# Designing a binder for the strand edge of TolA

The edge of a β-strand poses a particular chemical problem. Its backbone offers hydrogen bonds that water already satisfies, so a binder must replace that water with well-aligned partners while fitting its side chains against the surface alongside. The target here is a TolA protein from Sphingomonadales, possibly just one domain, in which such a strand lies beside a helix bearing hydrophobic residues.

Target sequence: MPASQIGASAKASLFQAVARQLRPHWRPVDGADREKLVSKIRFRLNPDGTLAGAPSLVGQRGETEANRAQAPRHAENAIRAVQLAAPFDLPPEYYEAWKTVTVDFDWNLSR

Starting binder sequence: QQEGEESDEEALLRLFLEAVAEEIEQVPDEDFDEFIDELVEAFYMLLTASIEDGTIELTLPANQEAEREFLRRIRREMRREARRARRRRRRRQ

This is the structural model for those sequences.
């Protein structure tokens, strides 16, 4: 089923499933200005929910003089969260919607 | 801009509740609060995630205390609006 044909309720369930499976593994860094770092991680999944290749760091923002030393670890922790969460348990009928996922690993909900 | 009248978030909540109005009306009273919890989670995910060009895009926040406070506020607002909508419907019948 193409992603554009998924209703709002089904989309919310799918997003919730991805977020809920990642959350136990996400470990932000400590230190000054930690809340400013955001690592954007992209990953691909096979139909069985296993990773199709290594997750990649697509971008990172929010680096300051105070948090620069922690920025690589922030990205590493984000990648590790994806690796530890796999295999993802996601509905096969929506595979075309969840085969590629991009996540902003952030301290804050909104900036 | 109207002072304290309706934020963009409040407008989106109103539109969301309109989209599920039939479900709000039909849910049994004993299931109402659980249903509200489901709606809160659905609304939150639609605020923080999307599908862009066949890819799920989402934000995963680590500040759980701020997230819980936000969700509690949204739940109160959603519950209030949903109960108000059910009362308006019942008066018309």

All structures here are computed, and each effect on binding is inferred from how a prediction rates the interface, with nothing measured.

The starting binder, 93 residues long, pairs its second strand and the following loop with the target backbone from T100 to W107. Each trial makes one replacement in the working design, the best sequence so far, and is compared with it.

## 1. E57V

Is E57V a predicted gain, loss or neutral change for binding?

Result: Neutral. In the binder's second strand, E57 rests against target T102, whereas valine only grazes it. Elsewhere, binder T48 and T59 reach target S110, while binder Y44 leaves target L109. The glutamate's charge appears dispensable, but the working design keeps E57.

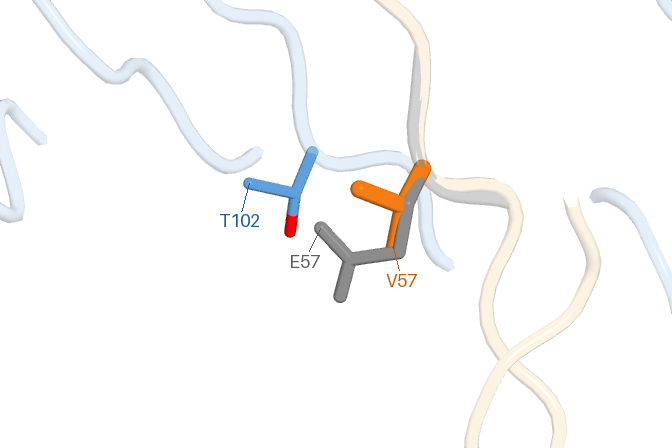
E57V beside target T102, with the old side chain gray, the new one orange and target residues blue. The close-ups each come from a single predicted structure, whose polar contacts are dashed; the text counts only contacts that most of the models share.

## 2. L58I

Does L58I gain or lose predicted affinity relative to the working design?

Result: It loses a great deal. Binder L58 lies against target V18 and V103, and its backbone hydrogen-bonds with T102 and D104. With isoleucine, no reliable complex emerges. The two residues are equally large, but isoleucine branches closer to the backbone, which may crowd the paired strands.

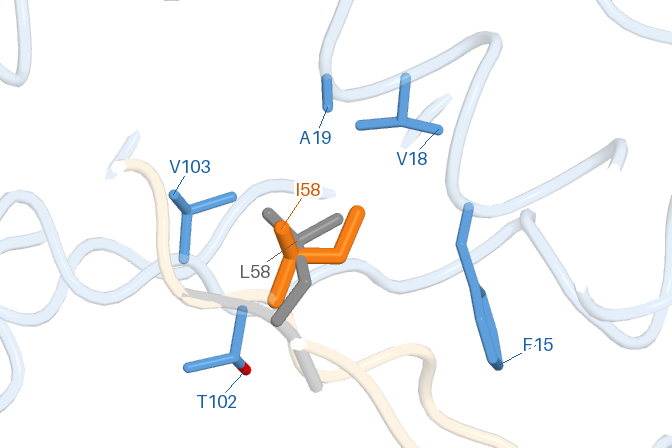
L58I with target F15, V18, A19, T102 and V103.

## 3. T55N

Would swapping in T55N improve predicted binding?

Result: No, it is a lateral change. T55, early in the binder's second strand, contacts target T100 and V101. Asparagine, also polar but lacking a methyl group, keeps only T100. The V101 contact seems to matter little, and T55 stays.

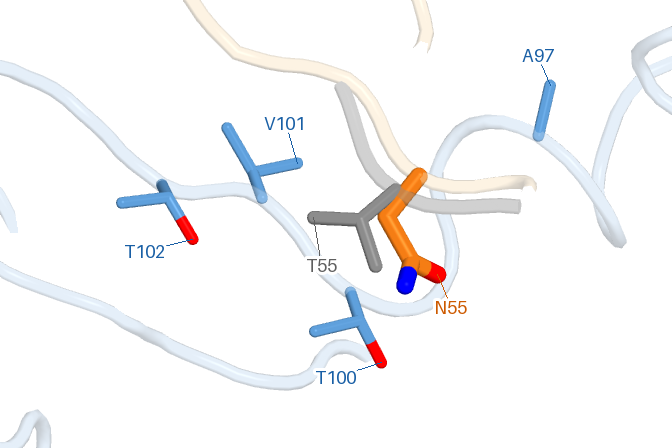
T55N with target A97, T100, V101 and T102.

## 4. D31E

If D31E is made, does predicted binding suffer?

Result: No, it holds steady. This position in the binder's second helix has no lasting contact with the target as either residue. Lengthening an acidic side chain there leaves the charge unchanged, and D31 is retained.

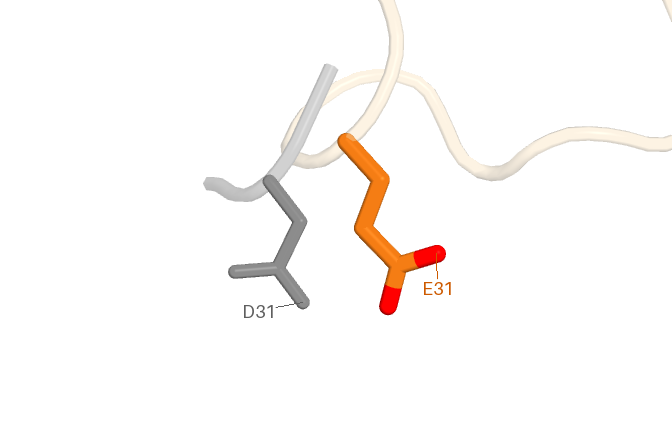
D31E, with no target residue near enough to be drawn.

## 5. A62W

Is the A62W variant expected to bind less well than the working design?

Result: Yes, far less well. Binder A62, in the loop after the second strand, nestles against target W26, P28 and W107 and makes backbone hydrogen bonds with D106 and W107. Tryptophan leaves the binding arrangement uncertain. Aromatic neighbors might seem inviting, but a space that suits a methyl group probably cannot hold an indole ring.

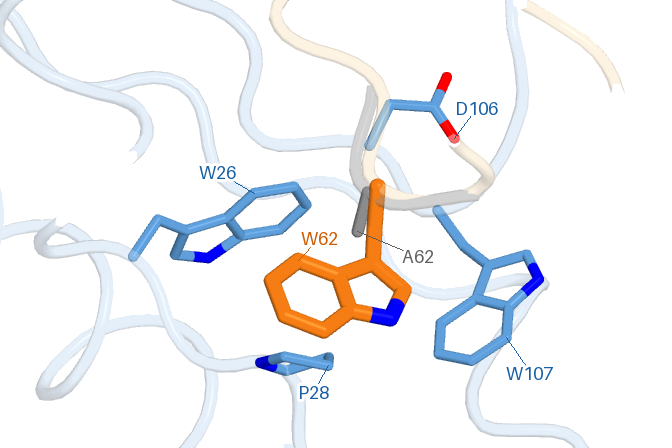
A62W with target W26, P28, D106 and W107.

## 6. A49Q

Up, down or flat: where does predicted binding go after A49Q?

Result: Sharply down. A49, in the binder's first strand, sits against the ring of target F15. The glutamine variant has no dependable placement on the target. A longer, polar side chain plausibly lacks both room and hydrogen-bond partners there.

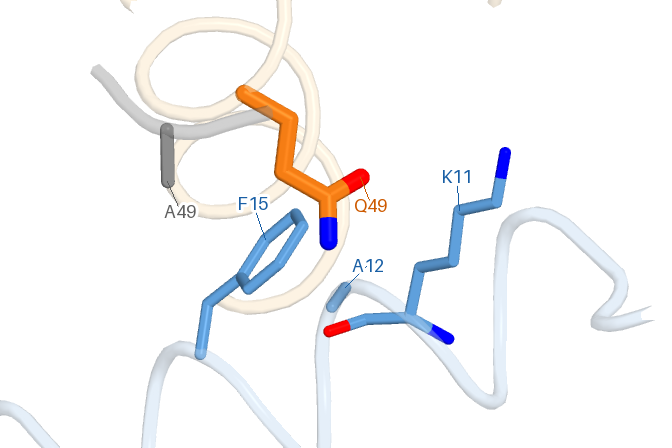
A49Q laid onto the earlier design's pose, with target K11, A12 and F15.

## 7. L60S

Does L60S count as a gain, a loss or neutral in the prediction?

Result: A large loss. From the second strand, binder L60 fits among target A19, L22, R23, W26 and F105, while its backbone pairs with D104 and D106. Serine yields no convincing complex. It could offer the same backbone bonds, so the likely problem is a small hydroxyl-bearing side chain leaving a largely hydrophobic pocket unfilled.

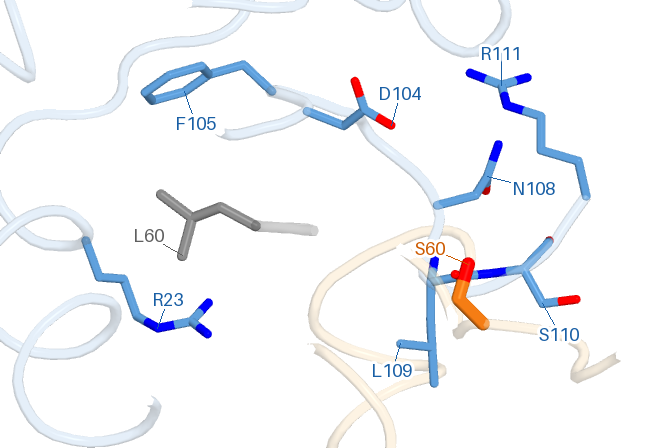
L60S laid onto the earlier design's pose, with nearby target residues including R23, D104 and F105.

## 8. N63V

Could you tell me whether N63V loses or gains predicted affinity?

Result: It loses heavily. Binder loop residue N63 touches target W107 and hydrogen-bonds to it backbone to backbone. With valine, the model cannot place the binder with confidence. Asparagine readily adopts turn conformations that valine resists, so the loop's shape may be at stake.

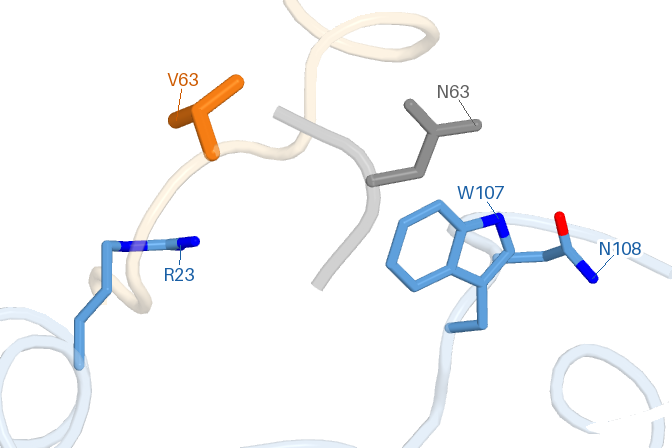
N63V laid onto the earlier design's pose, with target R23, W107 and N108.

## 9. N63L

Would N63L be a predicted improvement on the working design?

Result: No, a severe setback. Leucine is closer to asparagine in shape, yet again no trustworthy complex forms to show the contact with target W107. Valine's early branching therefore cannot be the whole explanation. Asparagine's polar amide or its backbone preferences may support this loop.

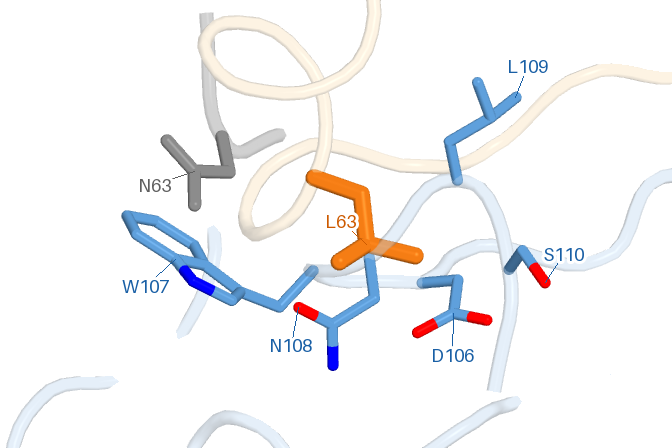
N63L laid onto the earlier design's pose, with target D106, W107, N108, L109 and S110.

## 10. E57A

Is binding expected to suffer with E57A?

Result: Yes, it suffers. Alanine gives up most of the glutamate's contact with target T102. So does valine, at no cost, and the contacts alone do not explain the difference. Alanine's weak preference for strands may contribute.

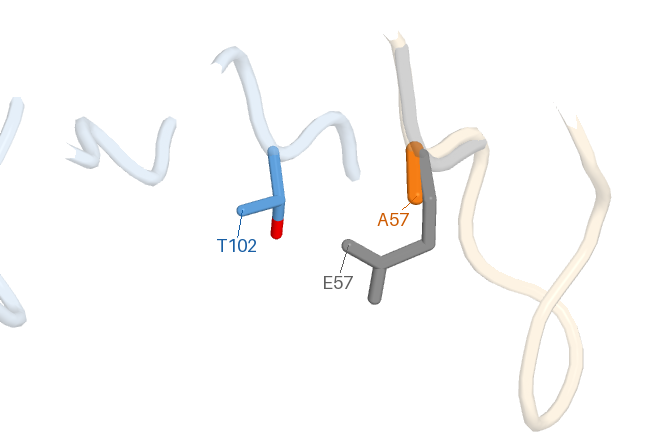
E57A beside target T102.

## 11. E57N

Does the E57N variant bind less well in the model?

Result: No, about as well. Asparagine also just brushes target T102, and E57 stays. Since asparagine is no strong strand former either, strand preference is an incomplete explanation for alanine's loss. Binder position 57 may simply benefit from something larger than a methyl group.

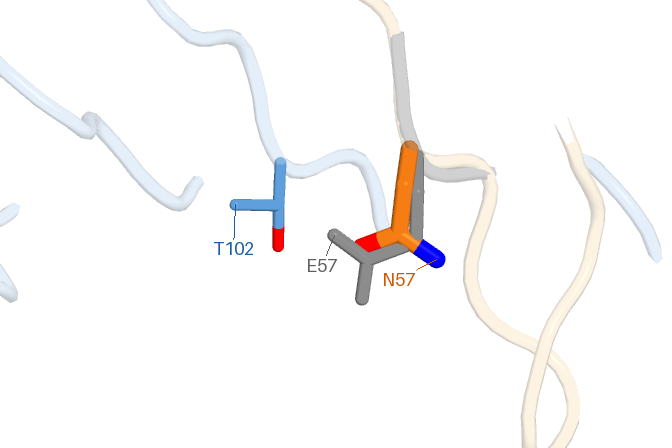
E57N beside target T102.

## 12. L58R

After L58R, is computed binding up, down or flat?

Result: Far down. Arginine replaces the leucine that covers target V18 and V103, and no well-defined complex remains. Burying a long, charged side chain there would be costly. Together with isoleucine, this suggests the site selects for both shape and hydrophobicity.

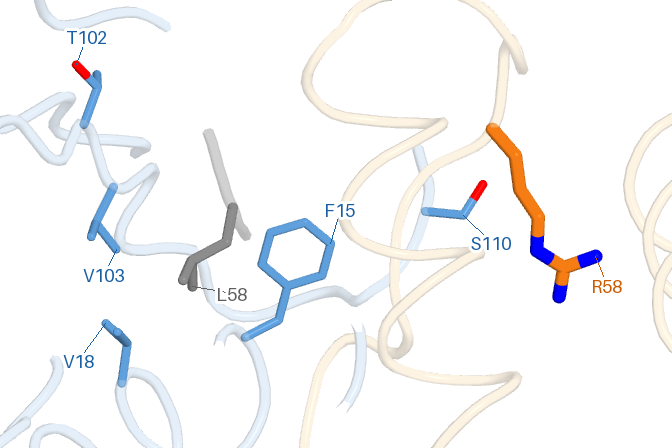
L58R laid onto the earlier design's pose, with target F15, V18, T102, V103 and S110.

## 13. P61I

Gain, loss or neutral: which describes the prediction for P61I?

Result: Loss. P61 ends the binder's second strand, touching target L109 and hydrogen-bonding through its backbone to R23. Isoleucine keeps both and adds target N108. Binder L58 also reaches target A19, and binder N63 hydrogen-bonds to N108. These extra contacts do not account for a loss, which may instead reflect removing the proline ring's restraint on the backbone.

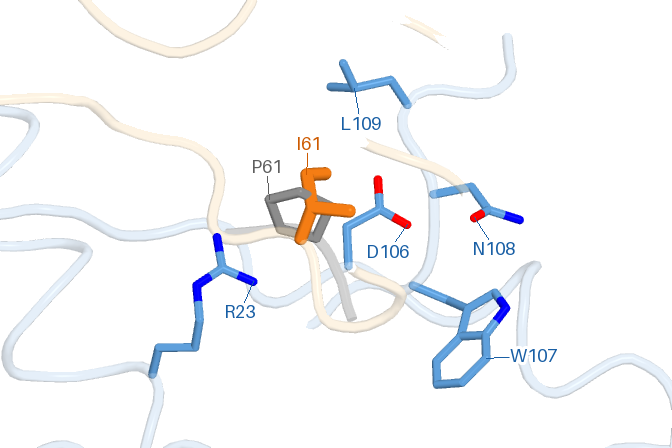
P61I with target R23, D106, W107, N108 and L109.

## 14. A19E

Is affinity predicted to rise or fall with A19E in the binder?

Result: It rises, and A19E joins the working design. Neither alanine nor glutamate at this position in the first helix holds a contact with the target. Binder T48 and T59 gain target S110, and binder Y44 loses target L109, but the same shifts accompany the neutral E57V. The contacts thus leave the gain unexplained, though an indirect effect on the binder's fold or charge is possible.

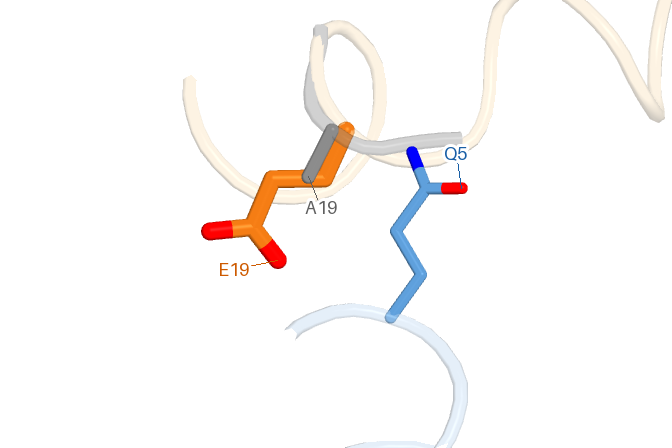
Binder A19E with target Q5.

## 15. T59H

Would adopting T59H improve predicted binding to the target?

Result: Yes, an improvement, and T59H is carried forward alongside A19E. In the second strand, binder T59 contacts only target S110. Histidine lies against D106, L109 and S110, and hydrogen-bonds to D106 and the backbone of N108 and S110. Its ring can both donate and accept hydrogen bonds, which probably suits this polar stretch. The gain comes despite binder L46 leaving target A12 and binder T48 leaving S110.

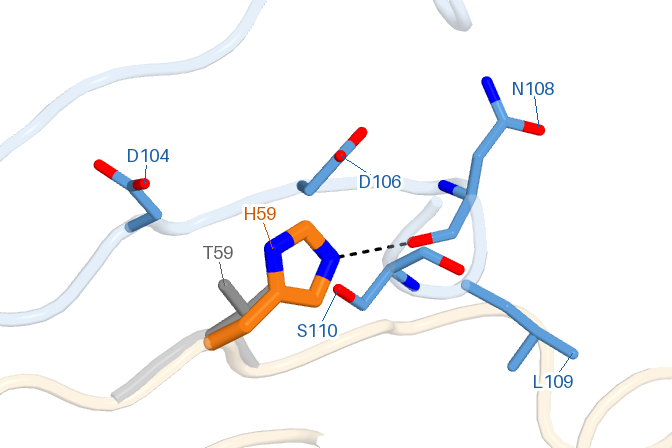
T59H with target D104, D106, N108, L109 and S110.

## 16. T55E

Would T55E harm binding in the model?

Result: No, it holds level. Glutamate keeps the threonine's contact with target T100, drops V101 and forms a salt bridge with target R42. Pairing charges means partly stripping them of water, which may cancel the benefit. The working design keeps T55.

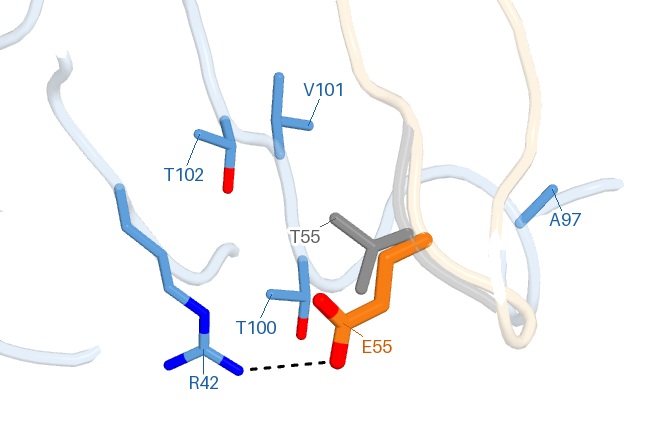
T55E with target R42, A97, T100, V101 and T102.

## 17. A49G

Is A49G predicted to bind more weakly than the working design?

Result: No, it binds about as well. Without alanine's methyl group, the position scarcely reaches target F15. Binder L46 regains target A12, while binder I56 loses target L14 and binder L58 loses target A19 and V103. Set beside glutamine, this suggests that staying small matters more than touching F15. A49 remains.

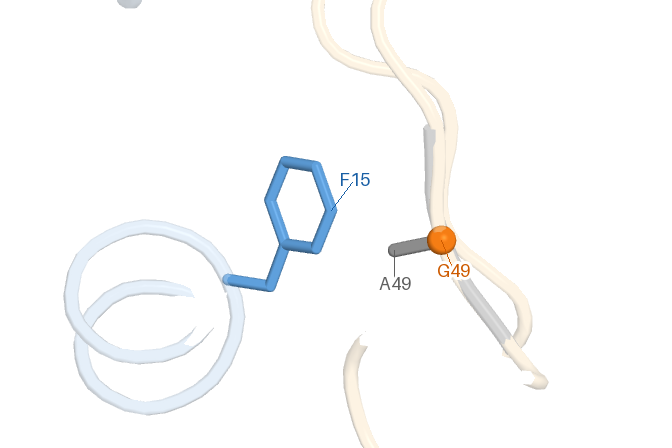
A49G beside target F15.

## 18. P61V

Which way does predicted binding move with P61V: up, down or neither?

Result: Steeply down. Like isoleucine, valine preserves the backbone bond to target R23 and the contact with L109, and adds N108. Binder L58 loses target F15. Both replacements retain proline's contacts yet fare worse, supporting the inference that its backbone geometry is what counts.

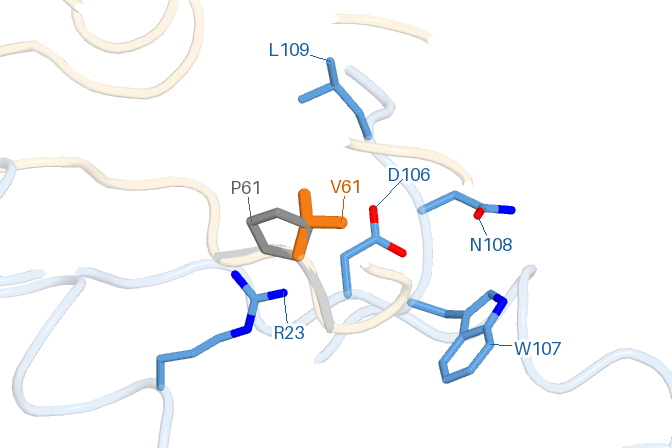
P61V with target R23, D106, W107, N108 and L109.

## 19. S50V

Should S50V be labeled a predicted gain, loss or neutral change?

Result: A large loss. In the binder's first strand, serine and valine alike only skim target F15. Elsewhere, binder T48 reaches target L109, binder P61 reaches N108, and the backbone of binder L60 hydrogen-bonds to target W26. These additions do not explain the drop. Serine's small size or hydroxyl may help shape the binder locally.

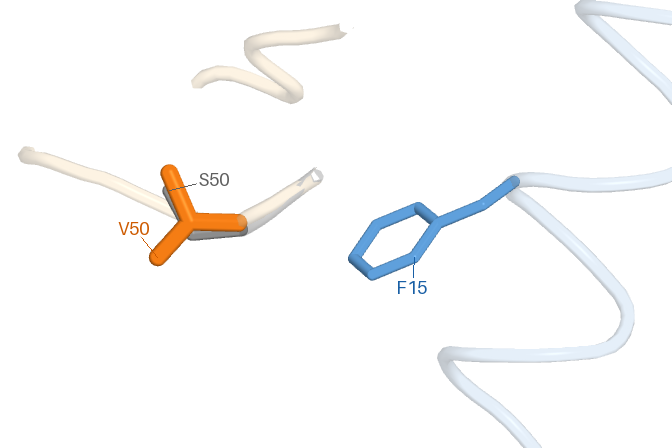
S50V beside target F15.

## What this target wants from a binder

The best design carries A19E and T59H, and is predicted to bind far better than the start, with a confidently modeled interface.

Final binder sequence: QQEGEESDEEALLRLFLEEVAEEIEQVPDEDFDEFIDELVEAFYMLLTASIEDGTIELHLPANQEAEREFLRRIRREMRREARRARRRRRRRQ

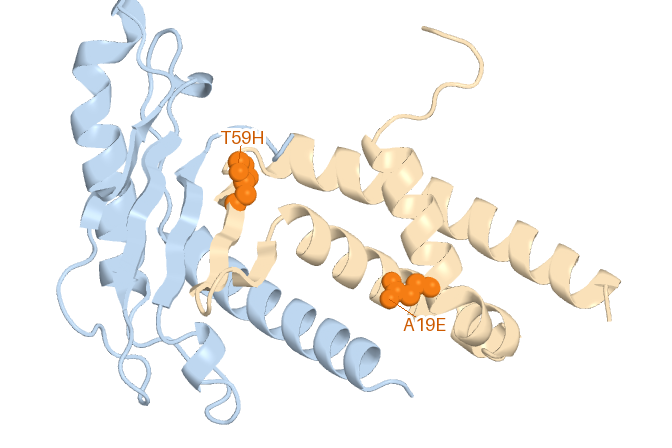
The whole final complex, with the target pale blue, the binder pale orange and the side chains that differ from the start as orange spheres.

The predictions favor a binder whose positions 56, 58, 60, 62 and 63 pair with the target backbone from T100 to W107. Leucines at 58 and 60 fill the hydrophobic surface between the target's strand and helix, while histidine at 59 hydrogen-bonds with target D106, N108 and S110. The run of proline 61, alanine 62 and asparagine 63 is best preserved, as are a small residue at 49 and serine at 50. Glutamate at binder position 19 is favored for reasons that remain unclear.

Binder M45, I51 and I56 cover target F15, binder E41 hydrogen-bonds to target Q16, and binder E67 pairs with target R23, although no trial tests these residues. Binder positions 55 and 57 accept several side chains, with alanine at 57 the exception.

The predictions argue against early branching or charge at 58, a small polar residue at 60, bulk at 49 or 62, and aliphatic replacements at 50, 61 or 63. Added contacts alone are a poor guide, since several variants gain them with no rise in predicted binding.